The target was the UPF0235 protein DD381_00290 from Lentisphaerota.

Target sequence: MENEAFLLTEKNGWVTFKCRVQPGSSKNKIAGLYCDSLKITLNAPPVDGKANEELIKFLAKTLDIPKSSVLIISGLTSRNKSIRCNLSKTKFLSMIKLP

Starting nanobody, numbered sequentially along the chain: QVQLVESGGGLVQAGGSLRLSCAASGSISSFNSIGWYRQAPGKERELVAAIDIPDDSPYYADSVKGRFTISRDNAKNTVYLQMNSLKPEDTAVYYCAAYSKREDDVYWGQGTQVTVSS

Computed backbone of the complex, before any changes:
Amino acid sequence: MENEAFLLTEKNGWVTFKCRVQPGSSKNKIAGLYCDSLKITLNAPPVDGKANEELIKFLAKTLDIPKSSVLIISGLTSRNKSIRCNLSKTKFLSMIKLP
Amino acid sequence: QVQLVESGGGLVQAGGSLRLSCAASGSISSFNSIGWYRQAPGKERELVAAIDIPDDSPYYADSVKGRFTISRDNAKNTVYLQMNSLKPEDTAVYYCAAYSKREDDVYWGQGTQVTVSS
């Protein structure tokens, strides 16, 4: 099942998912799936503070939610991160376009 | 249910220092991450510093890197934020926050006010 390949959980109006981040790219995009994670490329240097700021900004814009509604809940210094976003699962799936 | 209690906020002159503490009611080793957010009036809450517990790796926002140091004391279930070379733009309410994968939830403290005057 595709849900087993990409785990998206929902609790109290927040969704949680894993992503794998590749900074140092020419453009911000959702590049597909990598294992059970959403692969995301970022136009930001591979410096934790700058990459994380760009990730939050990109996700907030993509999902049409405030930046404060995007939390990096684990993996702050890792390419593999867990993200929590304040929106419904239905809206999340409608806004995310997998290639 | 985990409780987080911040302390150590206050009024300080620019260039000064403060140390914030976040005491957890349970073991901080059980969290996936724990750290500090801040919210200035009229601005969105932003991440300041945090520790990824499995990696024991500190993270700092670009605006505080080199001035702030996050640390923890597992025996006291406490996380600290040492804030040096404070600037007026550091004025905000500082919140402790922790994520528990077991509960699938983020826990927030009540916040402590930090005010940096010229």
């Amino acid at each position: 099942m595709e849900n087993e390949a990409f785990l998206l959980t929902e609790k109290n109006g927040w969704v949680t998912f894993k992503c794998r981040v590749q900074p140092g790219s020419s453009k911000n995009k959702i590049a597909g799936l990598y294992c059970d994670s959403l692969k995301i490329t970022l136009n930001a240097p591979p410096v934790d503070g700058k990459a994380n700021e760009e990730l939050i900004k990109f996700l907030a814009k993509t999902l049409d939610i405030p930046k404060s509604s995007v939390l990096i809940i684990s993996g702050l210094t890792s390419r593999n991160k867990s993200i929590r976003c304040n929106l419904s699962k239905t809206k999340f799936l409608s806004m995310i376009k997998l290639p | 249910q985990v409780q987080l209690v911040e302390s150590g906020g206050g009024l300080v002159q620019a260039g000064g220092s403060l140390r914030l503490s976040c005491a957890a009611s349970g073991s901080i080793s059980s969290f996936n991450s724990i750290g500090w957010y801040r919210q200035a009036p009229g601005k969105e809450r932003e991440l300041v510093a945090a520790i990824d517990i499995p990696d024991d790796s500190p993270y700092y926002a670009d605006s505080v890197k080199g001035r702030f140091t996050i640390s923890r004391d597992n025996a006291k279930n406490t996380v600290y934020l040492q804030m040096n070379s404070l600037k007026p733009e550091d004025t905000a309410v500082y919140y402790c926050a922790a994520y528990s994968k077991r509960e699938d939830d983020v826990y927030w403290g009540q916040g402590t006010q930090v005010t940096v005057s010229s």

All structures and effects on binding were predicted by computer rather than measured.

The first candidate, S57R, changed a CDR2 serine that only grazed the target's Thr77. Computed binding stayed about level, so the starting design remained the baseline. The arginine also just brushed Thr77, apparently making little use of its extra length and charge.

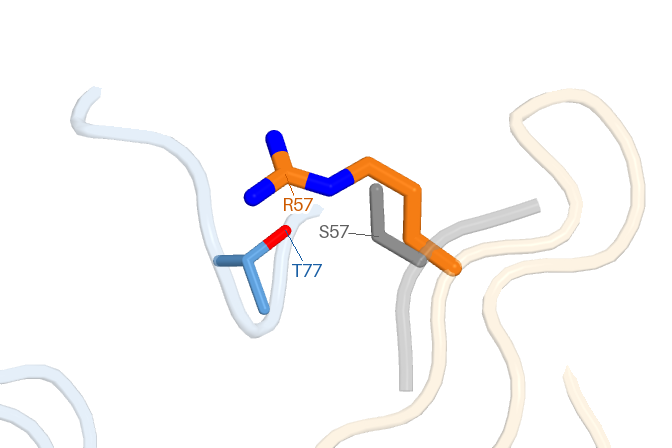
S57R beside the target's Thr77, with the old side chain in gray, the new one in orange and the target in blue. Dashes in these pictures mark polar contacts in a single prediction; the text counts only contacts that most of the models share.

S57T+Y59S changed the same serine together with CDR2's Tyr59, which lay against the target's Asp48, Gly49 and Asn52 in a helix and Leu76 in a loop. The pair came out far behind in the prediction. The nanobody could no longer be placed reliably on the target. Loss of the broad ring was the likelier cause, though this candidate could not separate the two mutations.

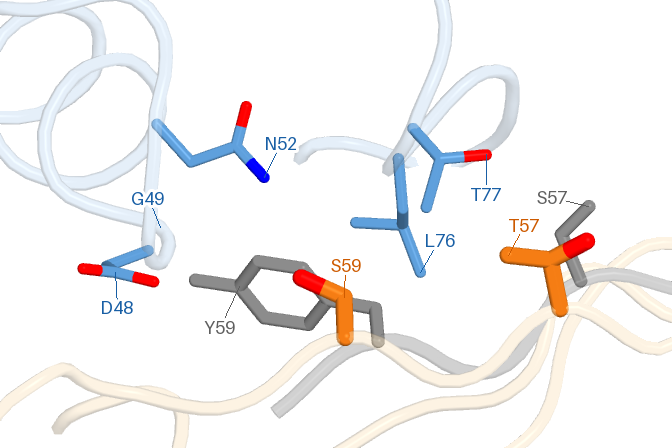
S57T+Y59S with the target's Asp48, Gly49, Asn52, Leu76 and Thr77.

Y59G removed that tyrosine side chain from between the target's helix and loop, with no other change. It was strongly disfavored by the calculation, and no dependable binding mode emerged. Glycine offers no side chain for packing and may also have loosened the CDR2 backbone.

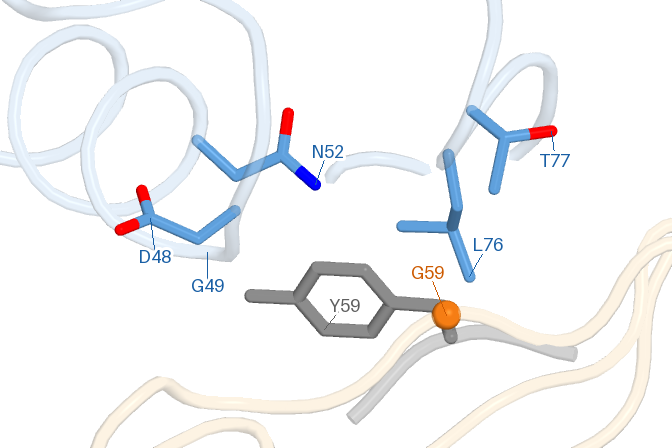
Y59G near the target's Asp48, Gly49, Asn52, Leu76 and Thr77.

In CDR1, S33T replaced a serine that hydrogen-bonded to the backbone of Ile73, in a target strand. Computed binding went up, and this became the baseline. Thr33 kept the bond and also packed against Ile73, so the added methyl probably supplied nonpolar contact without sacrificing the hydroxyl. Elsewhere, the binder's Asp62 gained packing on the target's Lys50 and a backbone hydrogen bond to its Glu53. In CDR3, Asp104 gained a backbone hydrogen bond to target Lys11, while Asp105 lost its salt bridge to target Arg84.

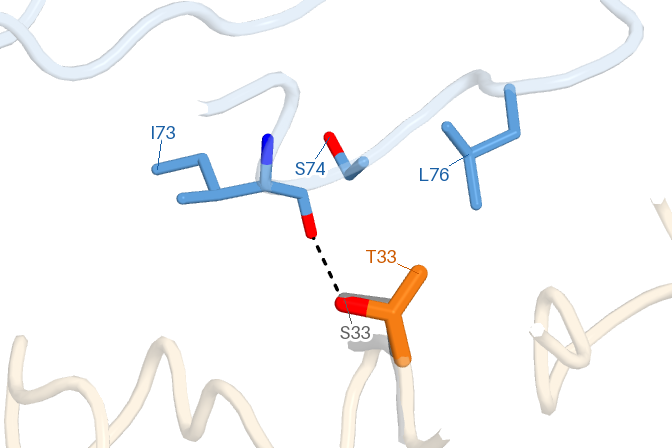
S33T with the target's Ile73, Ser74 and Leu76.

On this background, Y59S shortened the binder's tyrosine, which now touched the target's Thr77 as well as its earlier partners. The candidate fell far behind in the prediction and had no trustworthy placement. A hydroxyl on a short side chain was evidently no substitute for the ring.

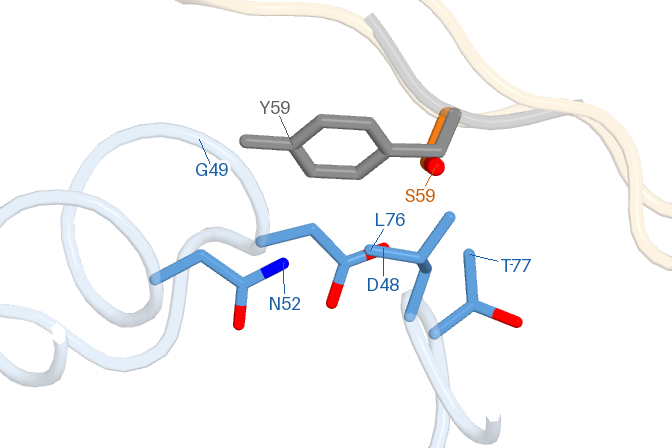
Y59S laid onto the earlier design's pose, with the target's Asp48, Gly49, Asn52, Leu76 and Thr77.

D105R reversed the charge of a CDR3 aspartate that, in this baseline, formed a salt bridge with the target's Lys11. Computed binding went down sharply. The complex was too uncertain to read contacts from, but an arginine near the target's Lys11 and Arg84 would plausibly turn attraction into repulsion.

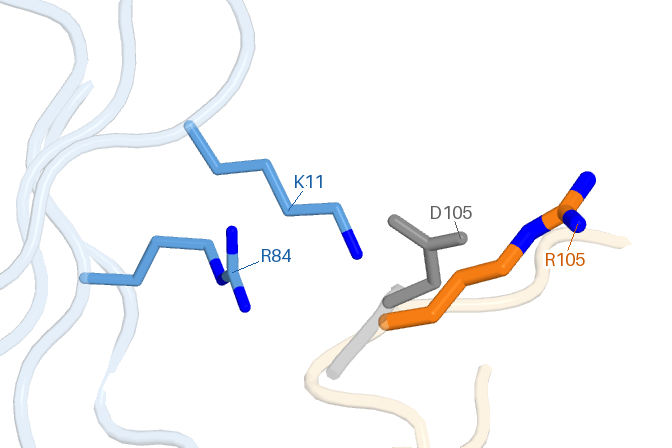
D105R with the target's Lys11 and Arg84.

Also in CDR3, Y99I exchanged a tyrosine resting on the target's Ile73 for a branched aliphatic residue. The calculation disfavored it heavily and settled on no clear arrangement. Hydrophobic character alone did not seem to be enough at this position.

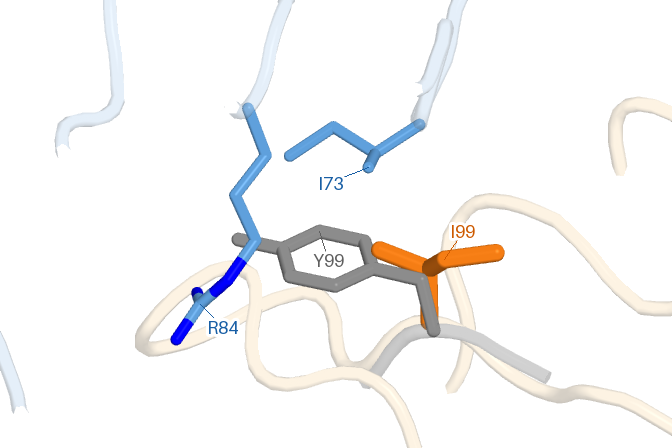
Y99I with the target's Ile73 and Arg84.

D55E+S57R lengthened two CDR2 residues: Asp55, which had no persistent target contact, and Ser57, which skimmed the target's Thr77. This candidate came out ahead in the prediction, and both mutations were carried into the baseline. Glu55 just reached Thr77, and Arg57 packed against it. The binder's Asp52 also shifted its packing to Thr77 from the target's Gly75 and Leu76, giving up a hydrogen bond to the Gly75 backbone. CDR2 seemed to have resettled around Thr77, though the pair alone did not show which mutation mattered.

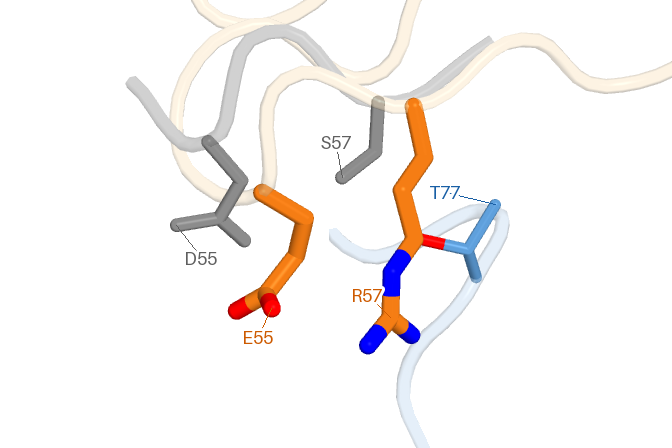
D55E+S57R beside the target's Thr77.

R57S+Y99F restored the serine facing the target's Thr77 and removed the hydroxyl from the tyrosine on its Ile73. Computed binding dropped a long way. Ser57 still packed against Thr77, and Phe99 contacted the target's Ile72 as well as Ile73. However, the binder's Glu103 and Asp104 lost their backbone hydrogen bonds to target Lys11, and its Thr33 came away from target Leu76. The cost may therefore have come from a shift in the surrounding interface.

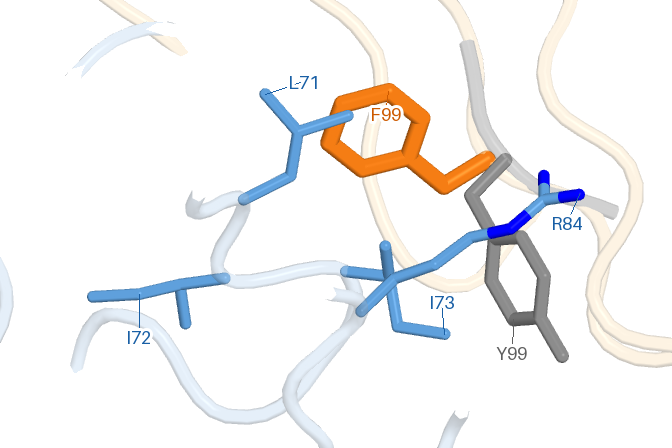
Y99F with the target's Leu71, Ile72, Ile73 and Arg84.

R57S was then made alone, taking away the arginine that lay on the target's Thr77. The prediction was essentially unchanged, and the baseline kept Arg57. Serine packed against Thr77 too, which suggested that arginine was dispensable. By inference, Y99F was mainly responsible for the preceding loss, and D55E probably supplied the earlier gain despite its light contact.

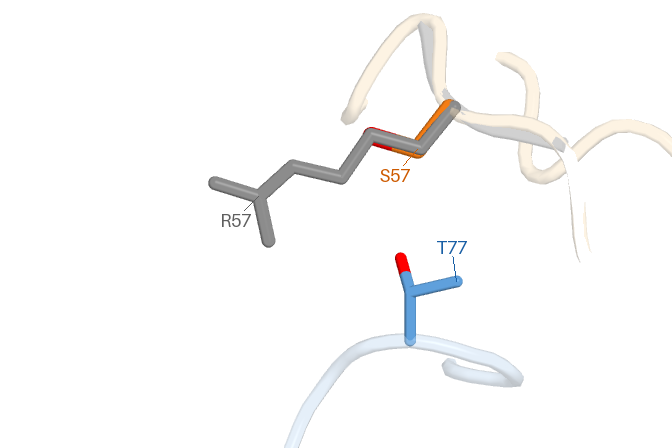
R57S beside the target's Thr77.

Y99P+D105R altered both the CDR3 tyrosine on the target's Ile73 and the aspartate paired with its Lys11. The combination was strongly disfavored by the calculation, which gave no reliable complex. D105R had already been costly alone, so any further harm from proline, which removes the ring and constrains the backbone, could not be judged.

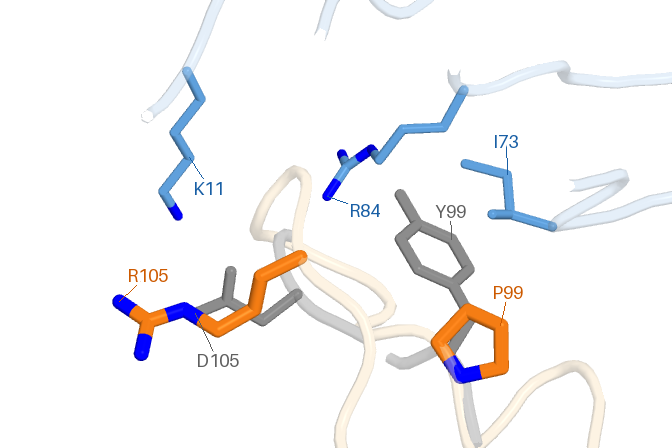
Y99P+D105R laid onto the earlier design's pose, with the target's Lys11, Ile73 and Arg84.

E55D+Y99F shortened the glutamate that brushed the target's Thr77 and again took the hydroxyl from the tyrosine on its Ile73. It finished far behind the baseline in the prediction. Asp55 made no lasting contact, while Phe99 spread across the target's Leu71, Ile72 and Ile73. The binder lost the packing of Asp52 on target Thr77 and of Thr33 on target Leu76, along with Asp104's backbone hydrogen bond to target Lys11. Either mutation could have contributed. Both phenylalanine candidates hinted that the tyrosine hydroxyl mattered, although no direct contact explained why.

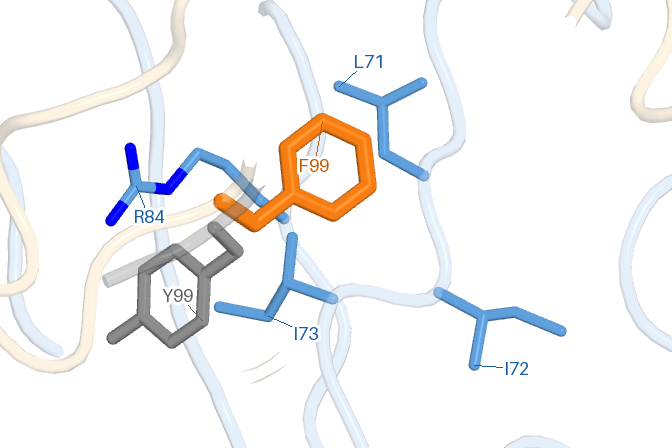
Y99F among the target's Leu71, Ile72, Ile73 and Arg84.

D105Y+V106W put large aromatics in place of the CDR3 aspartate bridging to the target's Lys11 and a valine lightly touching its Leu71, Ile73 and Arg84. Computed binding fell steeply, and the nanobody's position became uncertain. The lost charge, crowding against the target's strands, or both might have been responsible.

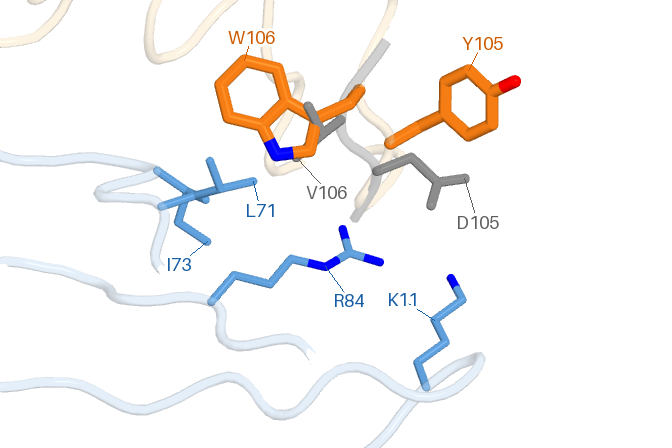
D105Y+V106W with the target's Lys11, Leu71, Ile73 and Arg84.

Y99Q swapped the ring on the target's Ile73 for a flexible amide. The calculation disfavored this by a wide margin and found no convincing way to seat the binder. An ability to form hydrogen bonds apparently could not replace the tyrosine's shape.

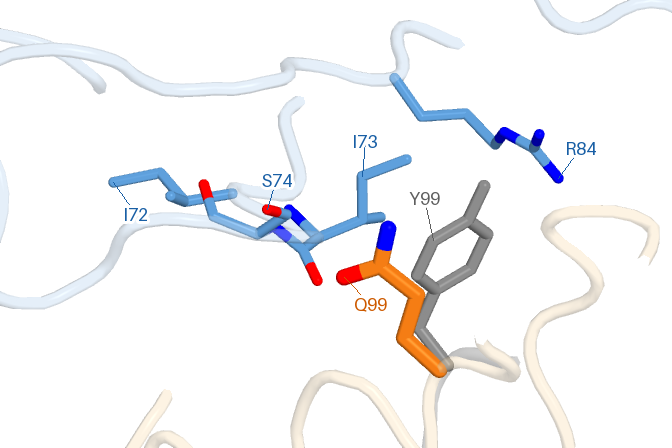
Y99Q laid onto the earlier design's pose, with the target's Ile72, Ile73, Ser74 and Arg84.

In CDR2, R57I+Y59Q replaced the arginine on the target's Thr77 and the tyrosine covering its Asp48, Gly49, Asn52 and Leu76. The prediction put this candidate far behind. Ile57 still packed against Thr77, and Gln59 touched Asp48 and Leu76 and hydrogen-bonded to Asn52, but no longer covered Gly49. The binder's Asp52 lost its packing on Thr77 and its bond to that residue's backbone, and its Asp62 came near the like-charged target Glu53. Given the other mutations at position 59, the missing ring was the likelier cause, since a flat face suits the surface that a helical glycine leaves open.

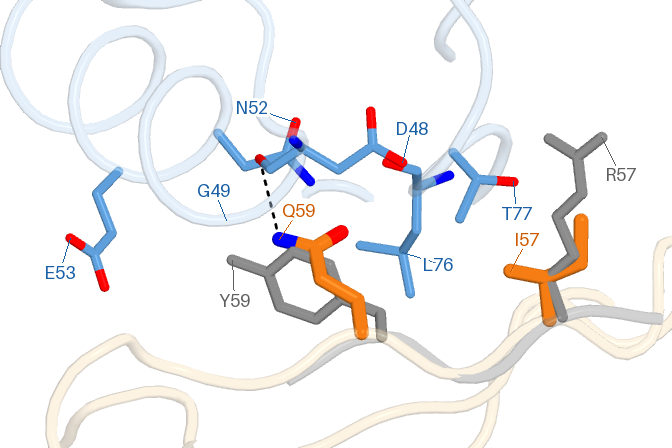
R57I+Y59Q with the target's Asp48, Gly49, Asn52, Glu53, Leu76 and Thr77.

R57N+Y99S put smaller polar residues where the arginine met the target's Thr77 and the tyrosine met its Ile73. Computed binding went down markedly. Asn57 only grazed Thr77, whereas Ser99 packed against Ile73 and hydrogen-bonded to its backbone. The binder's Asp105 regained a salt bridge to target Arg84, but its Asp52 lost packing on Thr77, and its Asp62 and Glu103 lost backbone hydrogen bonds to target Glu53 and Lys11, respectively. The new contacts seemingly could not make up for the tyrosine, though R57N may have shared in the loss.

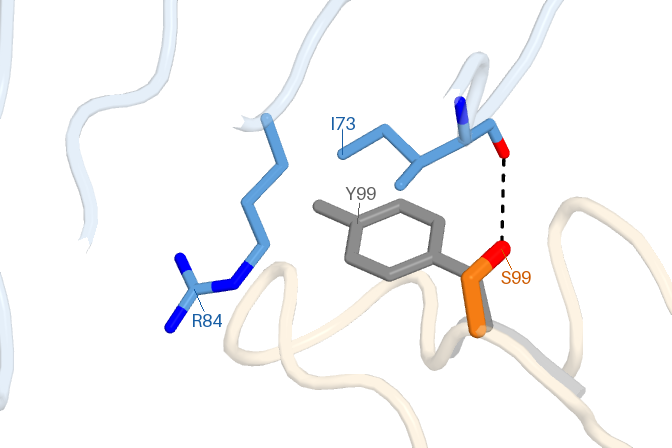
Y99S with the target's Ile73 and Arg84.

N32M changed a CDR1 asparagine that made glancing contact with the target's Ile73 and Ser74. It was favored by the calculation and became the baseline. Met32 packed against Ser74, probably because the longer, flexible side chain could settle onto a stretch of strand that asparagine had hardly reached.

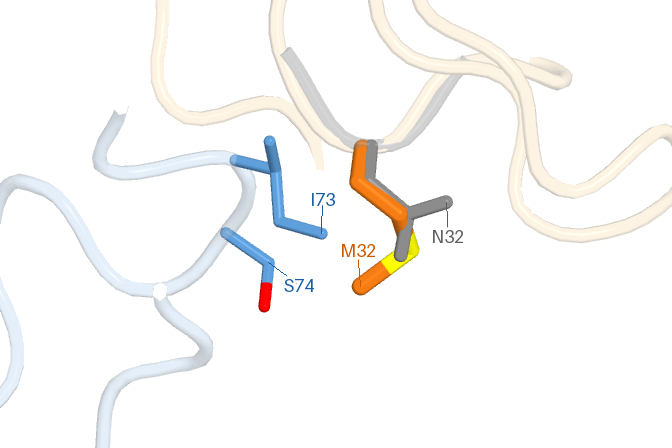
N32M with the target's Ile73 and Ser74.

That last candidate, carrying N32M+S33T+D55E+S57R, was the best overall. It came out far ahead of the starting nanobody in the prediction, with a confidently modelled interface.

Final sequence: QVQLVESGGGLVQAGGSLRLSCAASGSISSFMTIGWYRQAPGKERELVAAIDIPEDRPYYADSVKGRFTISRDNAKNTVYLQMNSLKPEDTAVYYCAAYSKREDDVYWGQGTQVTVSS

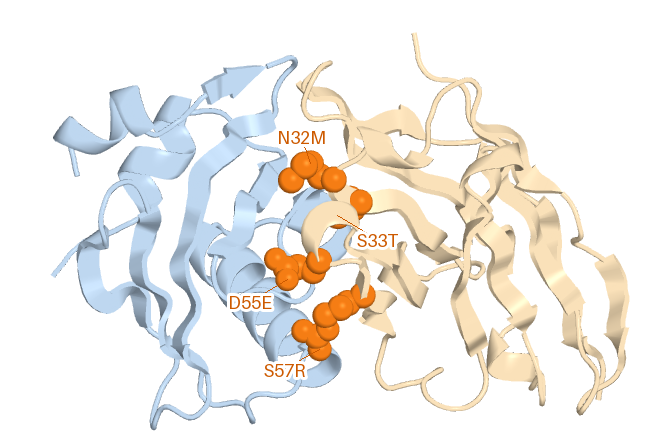
The final complex, with the target in pale blue, the binder in pale orange and the side chains that differ from the start as orange spheres.

Taken together, the predictions favored a binder with tyrosine at both 59 and 99, the first spanning the target's helix around Gly49 and its Leu76, the second resting on its Ile73. They also favored an acidic CDR3 opposite the target's Lys11 and Arg84, with salt bridges from Asp105 and Asp104. Other binder residues contributed contacts but were never mutated: Tyr37 and Trp108 on target Leu71, Glu44 on target Lys67 and Ser68, Asp52 on target Leu76 and Thr77, and Asp62 on target Lys50.

The predicted gains came from modest changes around those anchors: threonine at binder position 33 to add packing while keeping a hydrogen bond, methionine at 32 to reach the target's Ser74, and probably glutamate at 55 near its Thr77. Binder position 57 accepted serine or arginine about equally. The calculation disfavored every candidate that replaced Tyr59 or Tyr99, even with phenylalanine at 99, as well as a positive charge at 105 and paired bulky aromatics at 105 and 106.